The target is the putative L-lactate dehydrogenase operon regulatory protein from Sphaerochaeta.

Target sequence: MSILIPWGECVTAVQPMRVVKSQKVSAQVYEQLLAQIRNNTWPAGAKLPSENELRLQMGVSRISIREAMQKLTALGIVETRQGEGSFVKKVTSDSYRDMLFPMFMINKNSLQEILEYRLVMEVGIARIAAMKVTPAELAEMEAIVQRMENTDADVHSFAADDTLFHMAVAKATKNTMLINVCLFVQDLLSQSMESIVEHLGMRDGRYYHRLILEEMKKGNGEGAARAMHEHVAVTVDRVAELSEL

Starting nanobody, numbered sequentially along the chain: QVQLVESGGGLVQAGDSLRLACAASGITLSKYVLGWFRQAPGKEREYIARIFRASYITYYADSVKGRYTISRDNAKNTAYLQMNSLKPEDTANYYCAALRRAVPLPEFSNADYWGQGTQVTVSS

Predicted structure:
């Protein structure tokens, strides 16, 4: 007997649902508060008006204000400090992680999907980084690559240095968006990196990390991008073999 | 008996296009990274292009980038090389190659299987 579970269609399953409140009012409050933050009327670190002040200004119930504020807090846009009020949060790398990570956990993205995403991002990162990298940053990358080239490197150390190298490349872009997204993706991948190294070995990584670094030393953005593309593409293709076993 | 058989070579004029095919027997090409190489008289075999098996990502030598396109038709067990804007410098014997897994380019030169080659001659 086969059990057929139609994906997506089963979401029509009967669940108890209740109508509790008007989402229309609290949603309008949320949008107005967000607009003040987005247009920088309330910049990062700014203290928001009290709930009572907002209630009076907007002509709505205190419950509607509280619900909107709770949504902003849950999304990491606002933080409430006990006894001090509510403040616009400063955006950090942890802010991106907190916002995106739950969605990735629910989706259960495969390793293959994560690696394919890296293929697009890290190629462009390498191109930009090669044009902006400093001698000090190149020296840091050289030290990492030399550790990886050491024939005594174990799987754990090699996997850690792989992560450090890719992060060093992202940091050389001097682009906060690229750095923070790269941190997030590397965090997702880190749980699998040792297994990847165990299966693929260290030879391909040694080759490509050296090739990328040498192109960066030349300031050759297209060469660095090409080397990074091959590096990730080989991994994608080899990991696809695992799903066929 | 594994065989890779190239076809579609010939004599053409500069600026013309030509399409090479590589038909395989004795193996299933969908399990291989495929590539094309060429060898002009008196020269070493030169890498031209490759196409990965799972991702279908393609790579090209700088000498042919923008002019050549590698492709595969796994249902026909065949690889192709579309060559556009041909130059006299492209004159060579063209070989297809198959390698079981994706590897760095230096290692791909030691592919598991090679075809016998098909001659392409480009006159001015």
């Amino acid at each position: 007997m086969s059990i057929l579970i139609p994906w997506g269609e089963c979401v029509t399953a009967v669940q108890p649902m209740r109508v509790v409140k008007s989402q229309k009012v609290s949603a309008q409050v949320y949008e107005q508060l967000l607009a003040q933050i987005r247009n920088n009327t309330w910049p990062a670190g700014a203290k928001l008006p009290s709930e009572n002040e907002l209630r009076l200004q907007m002509g709505v119930s205190r419950i509607s204000i509280r619900e909107a504020m709770q949504k902003l807090t849950a999304l990491g846009i606002v933080e409430t400090r006990q006894g001090e009020g509510s403040f616009v949060k400063k955006v950090t790398s942890d802010s991106y992680r907190d916002m995106l990570f739950p969605m990735f956990m629910i989706n259960k993205n495969s390793l293959q999907e994560i690696l394919e995403y890296r293929l697009v991002m890290e190629v462009g990162i390498a191109r930009i980084a090669a044009m902006k990298v400093t001698p000090a940053e190149l020296a840091e990358m050289e030290a990492i690559v030399q550790r990886m080239e050491n024939t005594d490197a174990d799987v754990h150390s090699f996997a850690a240095d792989d992560t450090l190298f890719h992060m060093a490349v992202a940091k050389a872009t001097k682009n906060t968006m690229l750095i923070n997204v790269c941190l997030f993706v590397q965090d997702l991948l880190s749980q699998s990196m040792e297994s990847i190294v165990e299966h693929l070995g260290m030879r391909d990584g040694r080759y490509y990390h050296r090739l990328i670094l040498e192109e960066m030393k030349k300031g050759n953005g297209e060469g660095a991008a090409r080397a990074m593309h091959e590096h990730v593409a080989v991994t994608v293709d080899r990991v696809a073999e695992l799903s066929e076993l | 008996q594994v065989q890779l058989v190239e076809s579609g070579g010939g004599l053409v004029q500069a600026g013309d296009s030509l399409r090479l095919a590589c038909a395989a027997s004795g193996i299933t090409l969908s399990k291989y990274v495929l590539g094309w190489f060429r060898q002009a008289p008196g020269k070493e075999r030169e890498y031209i292009a490759r196409i990965f098996r799972a991702s279908y990502i393609t790579y090209y030598a700088d000498s042919v980038k923008g002019r050549y396109t590698i492709s595969r038709d796994n249902a026909k067990n065949t690889a192709y090389l579309q060559m556009n804007s041909l130059k006299p410098e492209d004159t060579a014997n063209y070989y297809c190659a198959a390698l079981r897994r994706a590897v760095p380019l230096p290692e791909f030169s030691n592919a598991d299987y090679w075809g016998q080659g098909t001659q392409v001659t480009v006159s001015s």

All structures and outcomes here are computed predictions, untested by experiment.

What happens with A102S+V103T in the binder's CDR3, where Ala102 rests against the target's Val234 and Asp237, and Val103 grazes its Tyr208 and Val234? Predicted binding is much weaker. Both mutations add a hydroxyl near a greasy patch, but without a reliable modelled complex the cause is unclear.

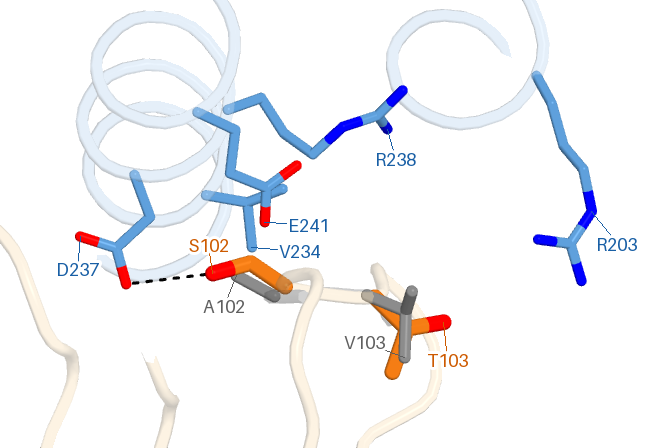
A102S+V103T beside target Val234, Asp237 and Arg238, with old side chains gray, new ones orange and target residues blue. These views use one predicted model apiece and draw its polar contacts as dashes; the text follows the consensus of the predictions, so the two can differ.

How does F52L+T58P fare in CDR2, where Phe52 covers target Ala233, Val234 and Asp237, and Thr58 makes no lasting contact? The pair is predicted to be very damaging. The binder has no clear placement; proline may distort the strand, though the trial does not isolate it.

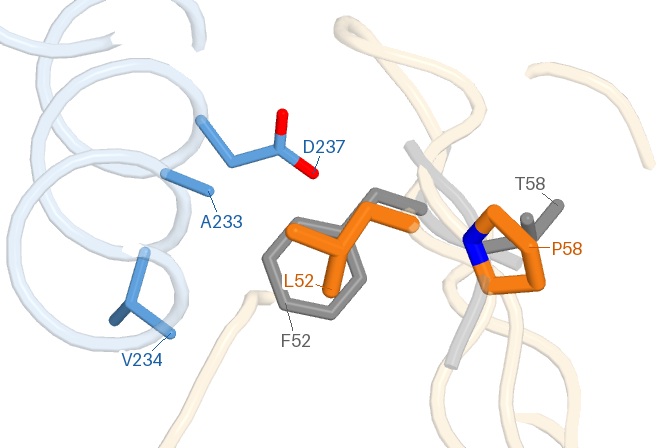
F52L+T58P near target Ala233, Val234 and Asp237.

What about V33N+A54Y+Y59R+R101E? Val33 brushes target Asp237, Ala54 hydrogen-bonds to it through the backbone, Tyr59 bonds to target His229 and Glu230, and Arg101 lies against the target's like-charged Arg238. This variant is expected to be a weaker binder. Its position is uncertain, so no mutation can be singled out.

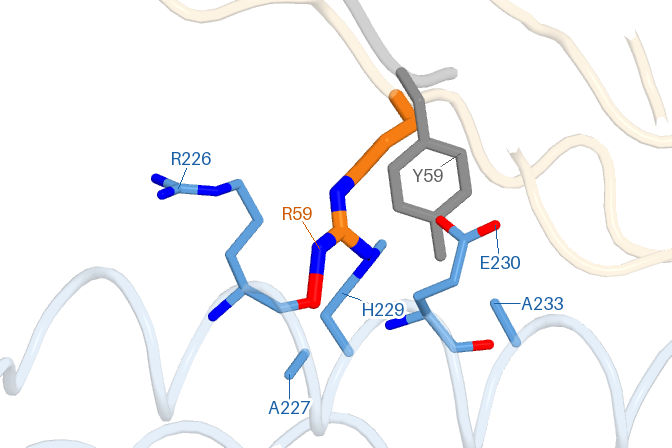
Y59R near target Arg226, His229 and Glu230.

What does R53S+S55T+R101E+L105A do? Arg53 forms a salt bridge with target Glu244, Ser55 has a backbone bond to target Asp237, Arg101 faces target Arg238, and Leu105 has no regular partner. Predicted binding falls sharply. No dependable complex emerges, but losing Arg53's charge pairing may contribute.

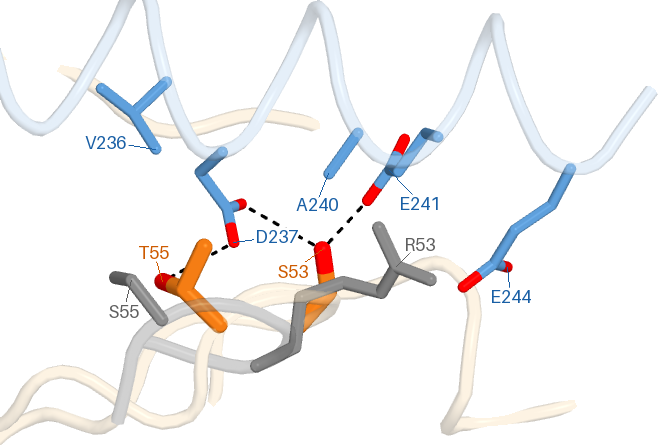
R53S+S55T beside target Asp237, Glu241 and Glu244.

And A54D+Y59H+P104D, when Ala54 meets target Asp237, Tyr59 meets its His229 and Glu230, and Pro104 nestles against its Asp204, Tyr207 and Tyr208? A far weaker binder is expected. The placement is unresolved, although each new aspartate would sit near a target aspartate, suggesting repulsion.

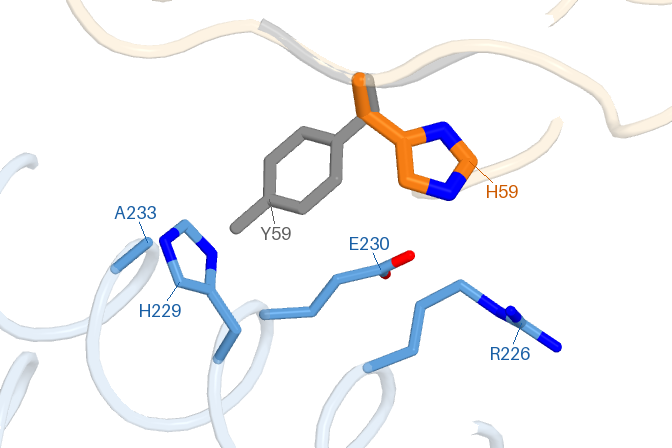
Y59H laid onto the parent sequence's pose, near target His229 and Glu230.

What comes of L34M+F52L+S55T+Y59L? Leu34 in CDR1 is out of contact, while Phe52, Ser55 and Tyr59 line the target helix from His229 to Asp237. Predicted binding is stronger, and this becomes the parent sequence.

Thr55 keeps the backbone bond to target Asp237, adds a side-chain bond and touches its Val236, a setting that suits a hydroxyl paired with a methyl. Leu52 still covers target Ala233 and Asp237, Leu59 leans on target Glu230 without tyrosine's hydrogen bonds, and Met34 remains out of contact. Binder Asp62 gains a salt bridge to target Arg226, while binder residues 54, 57 and 101 lose some contact. The smaller leucines may let the binder reseat, but the credit is shared.

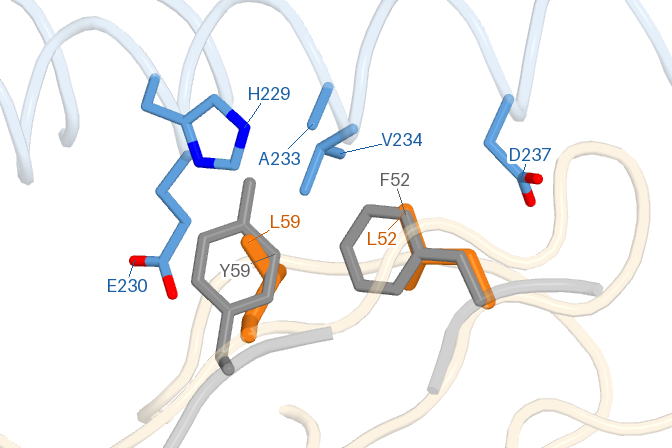
Y59L+F52L against target Glu230, Ala233 and Asp237.

Where does R53S+L59Y+R101E lead, with Arg53 now pairing with target Glu241 and Glu244, Leu59 on target Glu230, and Arg101 near target Arg238? The set is predicted to be highly damaging. The complex is poorly defined, and the missing Arg53 salt bridges are again a plausible cause.

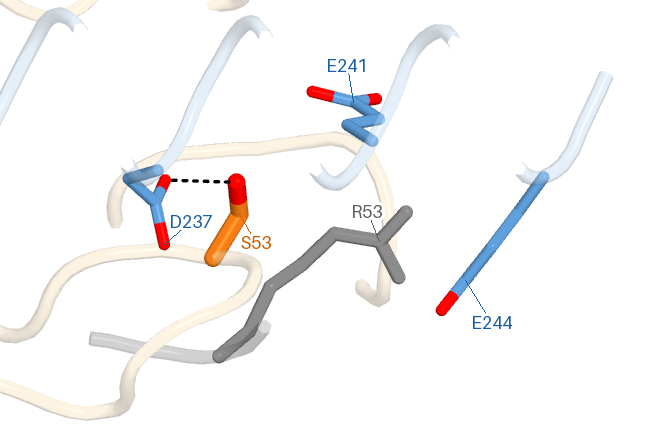
R53S near target Glu241 and Glu244.

How about Y56G+A102S, given that Tyr56 skims target Asp237 and Ala102 sits on its Val234 and Asp237? This pair is predicted to be advantageous and joins the parent sequence. Ser102 hydrogen-bonds to target Asp237 and Glu241, as suits a small donor among carboxylates, while Gly56 stays peripheral. Those bonds probably help, although glycine may also relax the turn. A102S was in the first trial too, so its surroundings seem to matter.

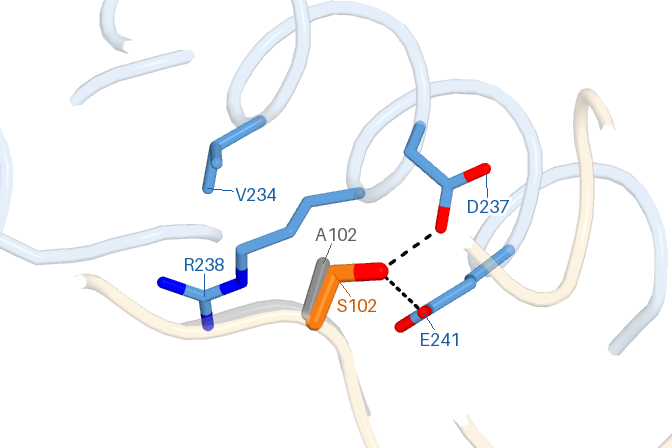
A102S beside target Asp237 and Glu241.

What follows from T55Y+V103Y, where Thr55 engages target Val236 and Asp237, and Val103 lightly touches its Tyr208 and Val234? Predicted binding is far weaker. No trustworthy structure results, but tyrosine may be too bulky, and at 55 it would likely sacrifice threonine's side-chain bond.

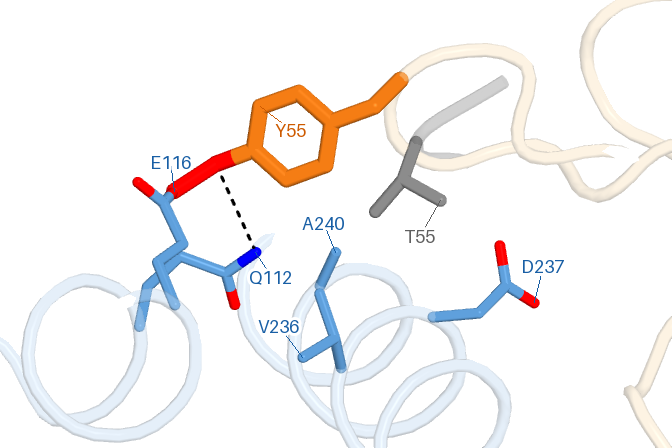
T55Y near target Val236, Asp237 and Ala240.

What is the effect of L105N+P106G, with Leu105 grazing target Tyr207, Tyr208 and Glu230, and Pro106 lying against that Tyr207? The variant is expected to be a weaker binder. Asn105 makes only faint contact, Gly106 leaves the tyrosine, and binder Ser102 loses its bonds to target Glu241. Removing proline's ring probably costs both contact and loop stiffness.

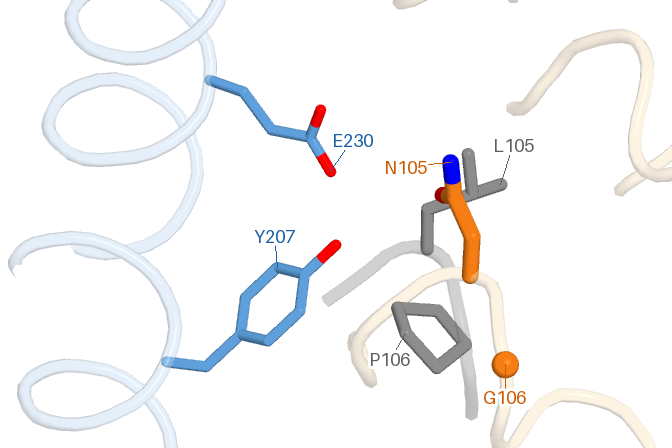
L105N+P106G beside target Tyr207 and Glu230.

How does R50L+S102K turn out, when Arg50 forms a salt bridge with target Glu230 and Ser102 bonds to its Asp237 and Glu241? It is predicted to be severely damaging. The binding mode is uncertain; leucine cannot pair with glutamate, and lysine may be too long despite its complementary charge.

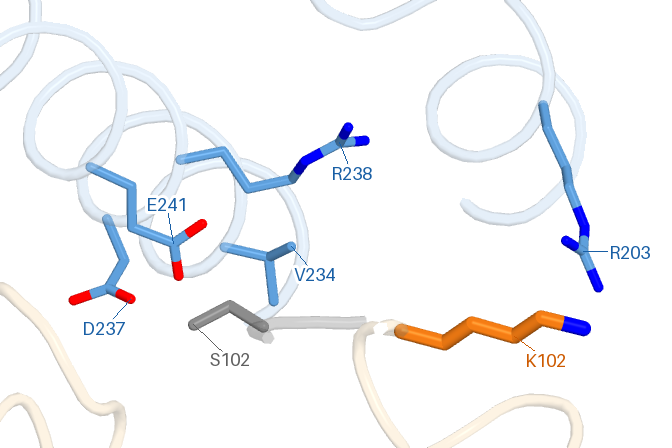
S102K laid onto the parent sequence's pose, near target Asp237, Arg238 and Glu241.

What of R50H+P104I, which replaces that same arginine and the proline against target Asp204, Tyr207 and Tyr208? Predicted binding drops steeply. Ile104 keeps proline's partners, but His50 no longer reaches the target and binder Ser102 loses some contact. The broken salt bridge is the likeliest reason, though the loop may also miss proline's rigidity.

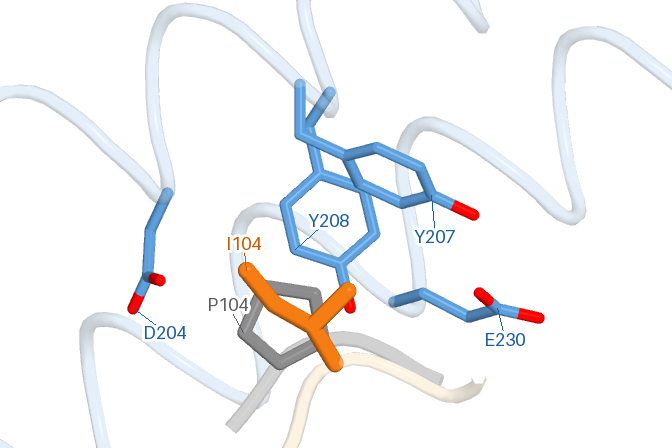
P104I against target Asp204, Tyr207 and Tyr208.

What results from M34L+T58I+L59Y+L105E? Met34 is out of contact, Thr58 brushes target His229, Leu59 rests on target Glu230, and Leu105 skims that glutamate and the target's tyrosines. A much weaker binder is expected. Leu34 and Ile58 make no lasting contact. Tyr59 regains its bond to target His229, but binder Ala54, Ile57 and Asp62 lose contact with target Ala240, Ala233 and Arg226, respectively. Tyrosine may undo the reseating, and Glu105 probably repels target Glu230.

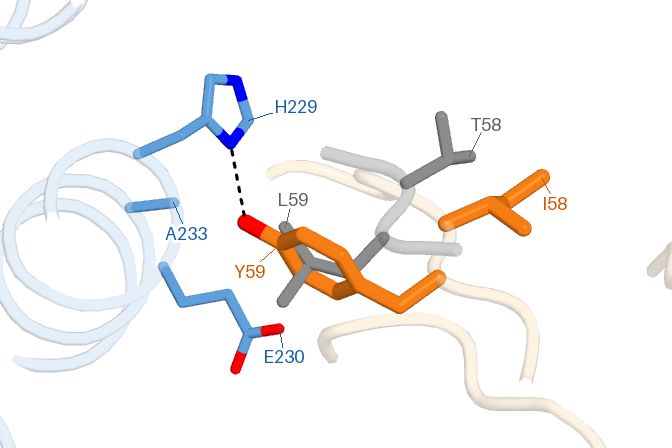
L59Y+T58I near target His229, Glu230 and Ala233.

How does the binder take R53D+I57V+L59F+R101L? Arg53 pairs with target Glu241 and Glu244, Ile57 covers its Ala233, Leu59 meets its Glu230, and Arg101 sits near its Arg203 and Arg238. Predicted binding is much weaker. No settled arrangement appears, but aspartate facing glutamates is an obvious suspect.

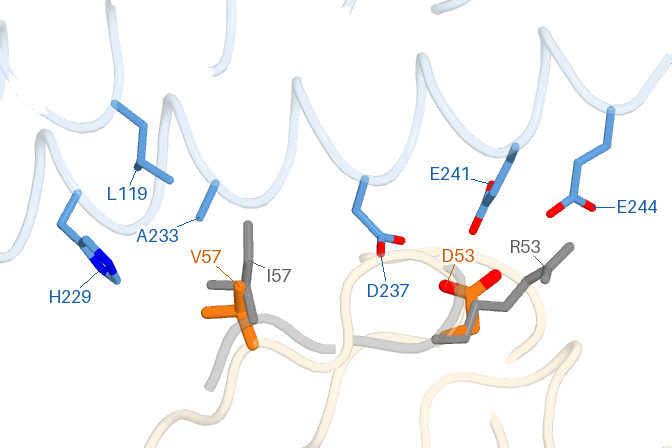
R53D+I57V near target Ala233, Glu241 and Glu244.

What about R101E+V103T+L105V, with Arg101 beside those target arginines, and Val103 and Leu105 making only glancing contacts around target Tyr208? This variant is expected to be a stronger binder and becomes the parent sequence.

Glu101 turns repulsion into a salt bridge with target Arg238, and binder Arg50 gains a hydrogen bond to target Tyr208. Thr103 and Val105 remain marginal, while binder Ser102 lets go of target Glu241. The charge reversal is the likeliest benefit, though it is not isolated. Its earlier appearances came with the loss of Arg53 or with tyrosine at 54 and arginine at 59, which may have masked it.

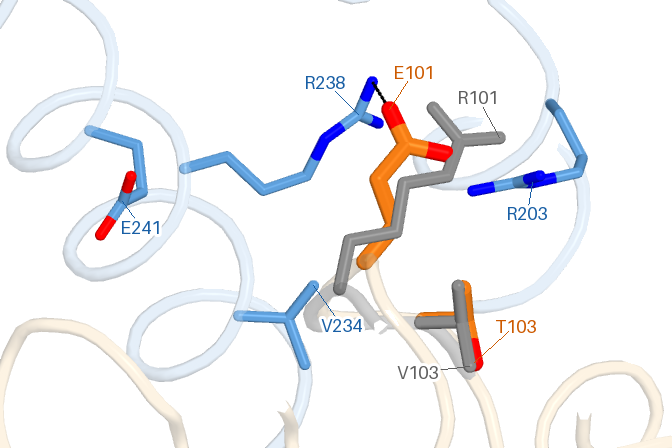
R101E+V103T near target Arg203, Val234 and Arg238.

What does I57A+S102T bring, where Ile57 covers target Ala233 and Ser102 bonds to target Asp237? The pair is predicted to be very damaging. The model cannot place this binder reliably; alanine may leave a gap, or threonine's methyl may crowd the loop.

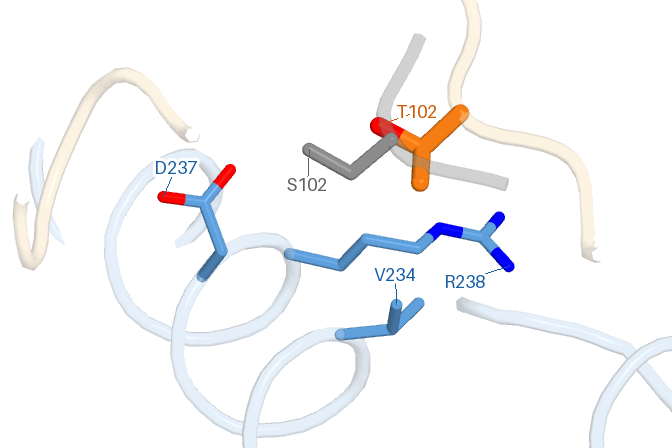
S102T near target Val234, Asp237 and Arg238.

The best design overall combines L34M+F52L+S55T+Y56G+Y59L+R101E+A102S+V103T+L105V. Its modelled interface is well defined, and its predicted binding is far stronger than the starting nanobody's.

Final sequence: QVQLVESGGGLVQAGDSLRLACAASGITLSKYVMGWFRQAPGKEREYIARILRATGITLYADSVKGRYTISRDNAKNTAYLQMNSLKPEDTANYYCAALRESTPVPEFSNADYWGQGTQVTVSS

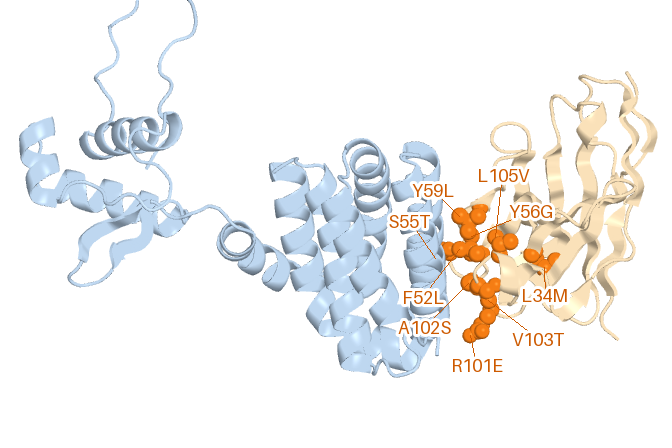
The final complex, with the target pale blue, the binder pale orange and side chains changed from the start as orange spheres.

The predictions favor a binder that matches the charges along the target's helices: Arg50 for target Glu230, Arg53 for target Glu241, and acidic residues at binder positions 62, 101 and 107 for target Arg226, Arg238 and Arg203, respectively. Target Asp237 is the hydrogen-bonding hub, served by the binder's Ala54 backbone and small hydroxyl side chains, Thr55 and Ser102. Aliphatic residues at binder positions 52, 57 and 59 cover the target from Glu230 to Asp237, while binder Pro104 and Pro106 lie against the target's tyrosines.

The predictions disfavor replacing Arg50, Arg53 or those prolines, placing acids beside target acids, enlarging Thr55 or Ser102, shrinking Ile57, and returning an aromatic ring to 59. Every trial combined mutations, so each of these preferences is an inference.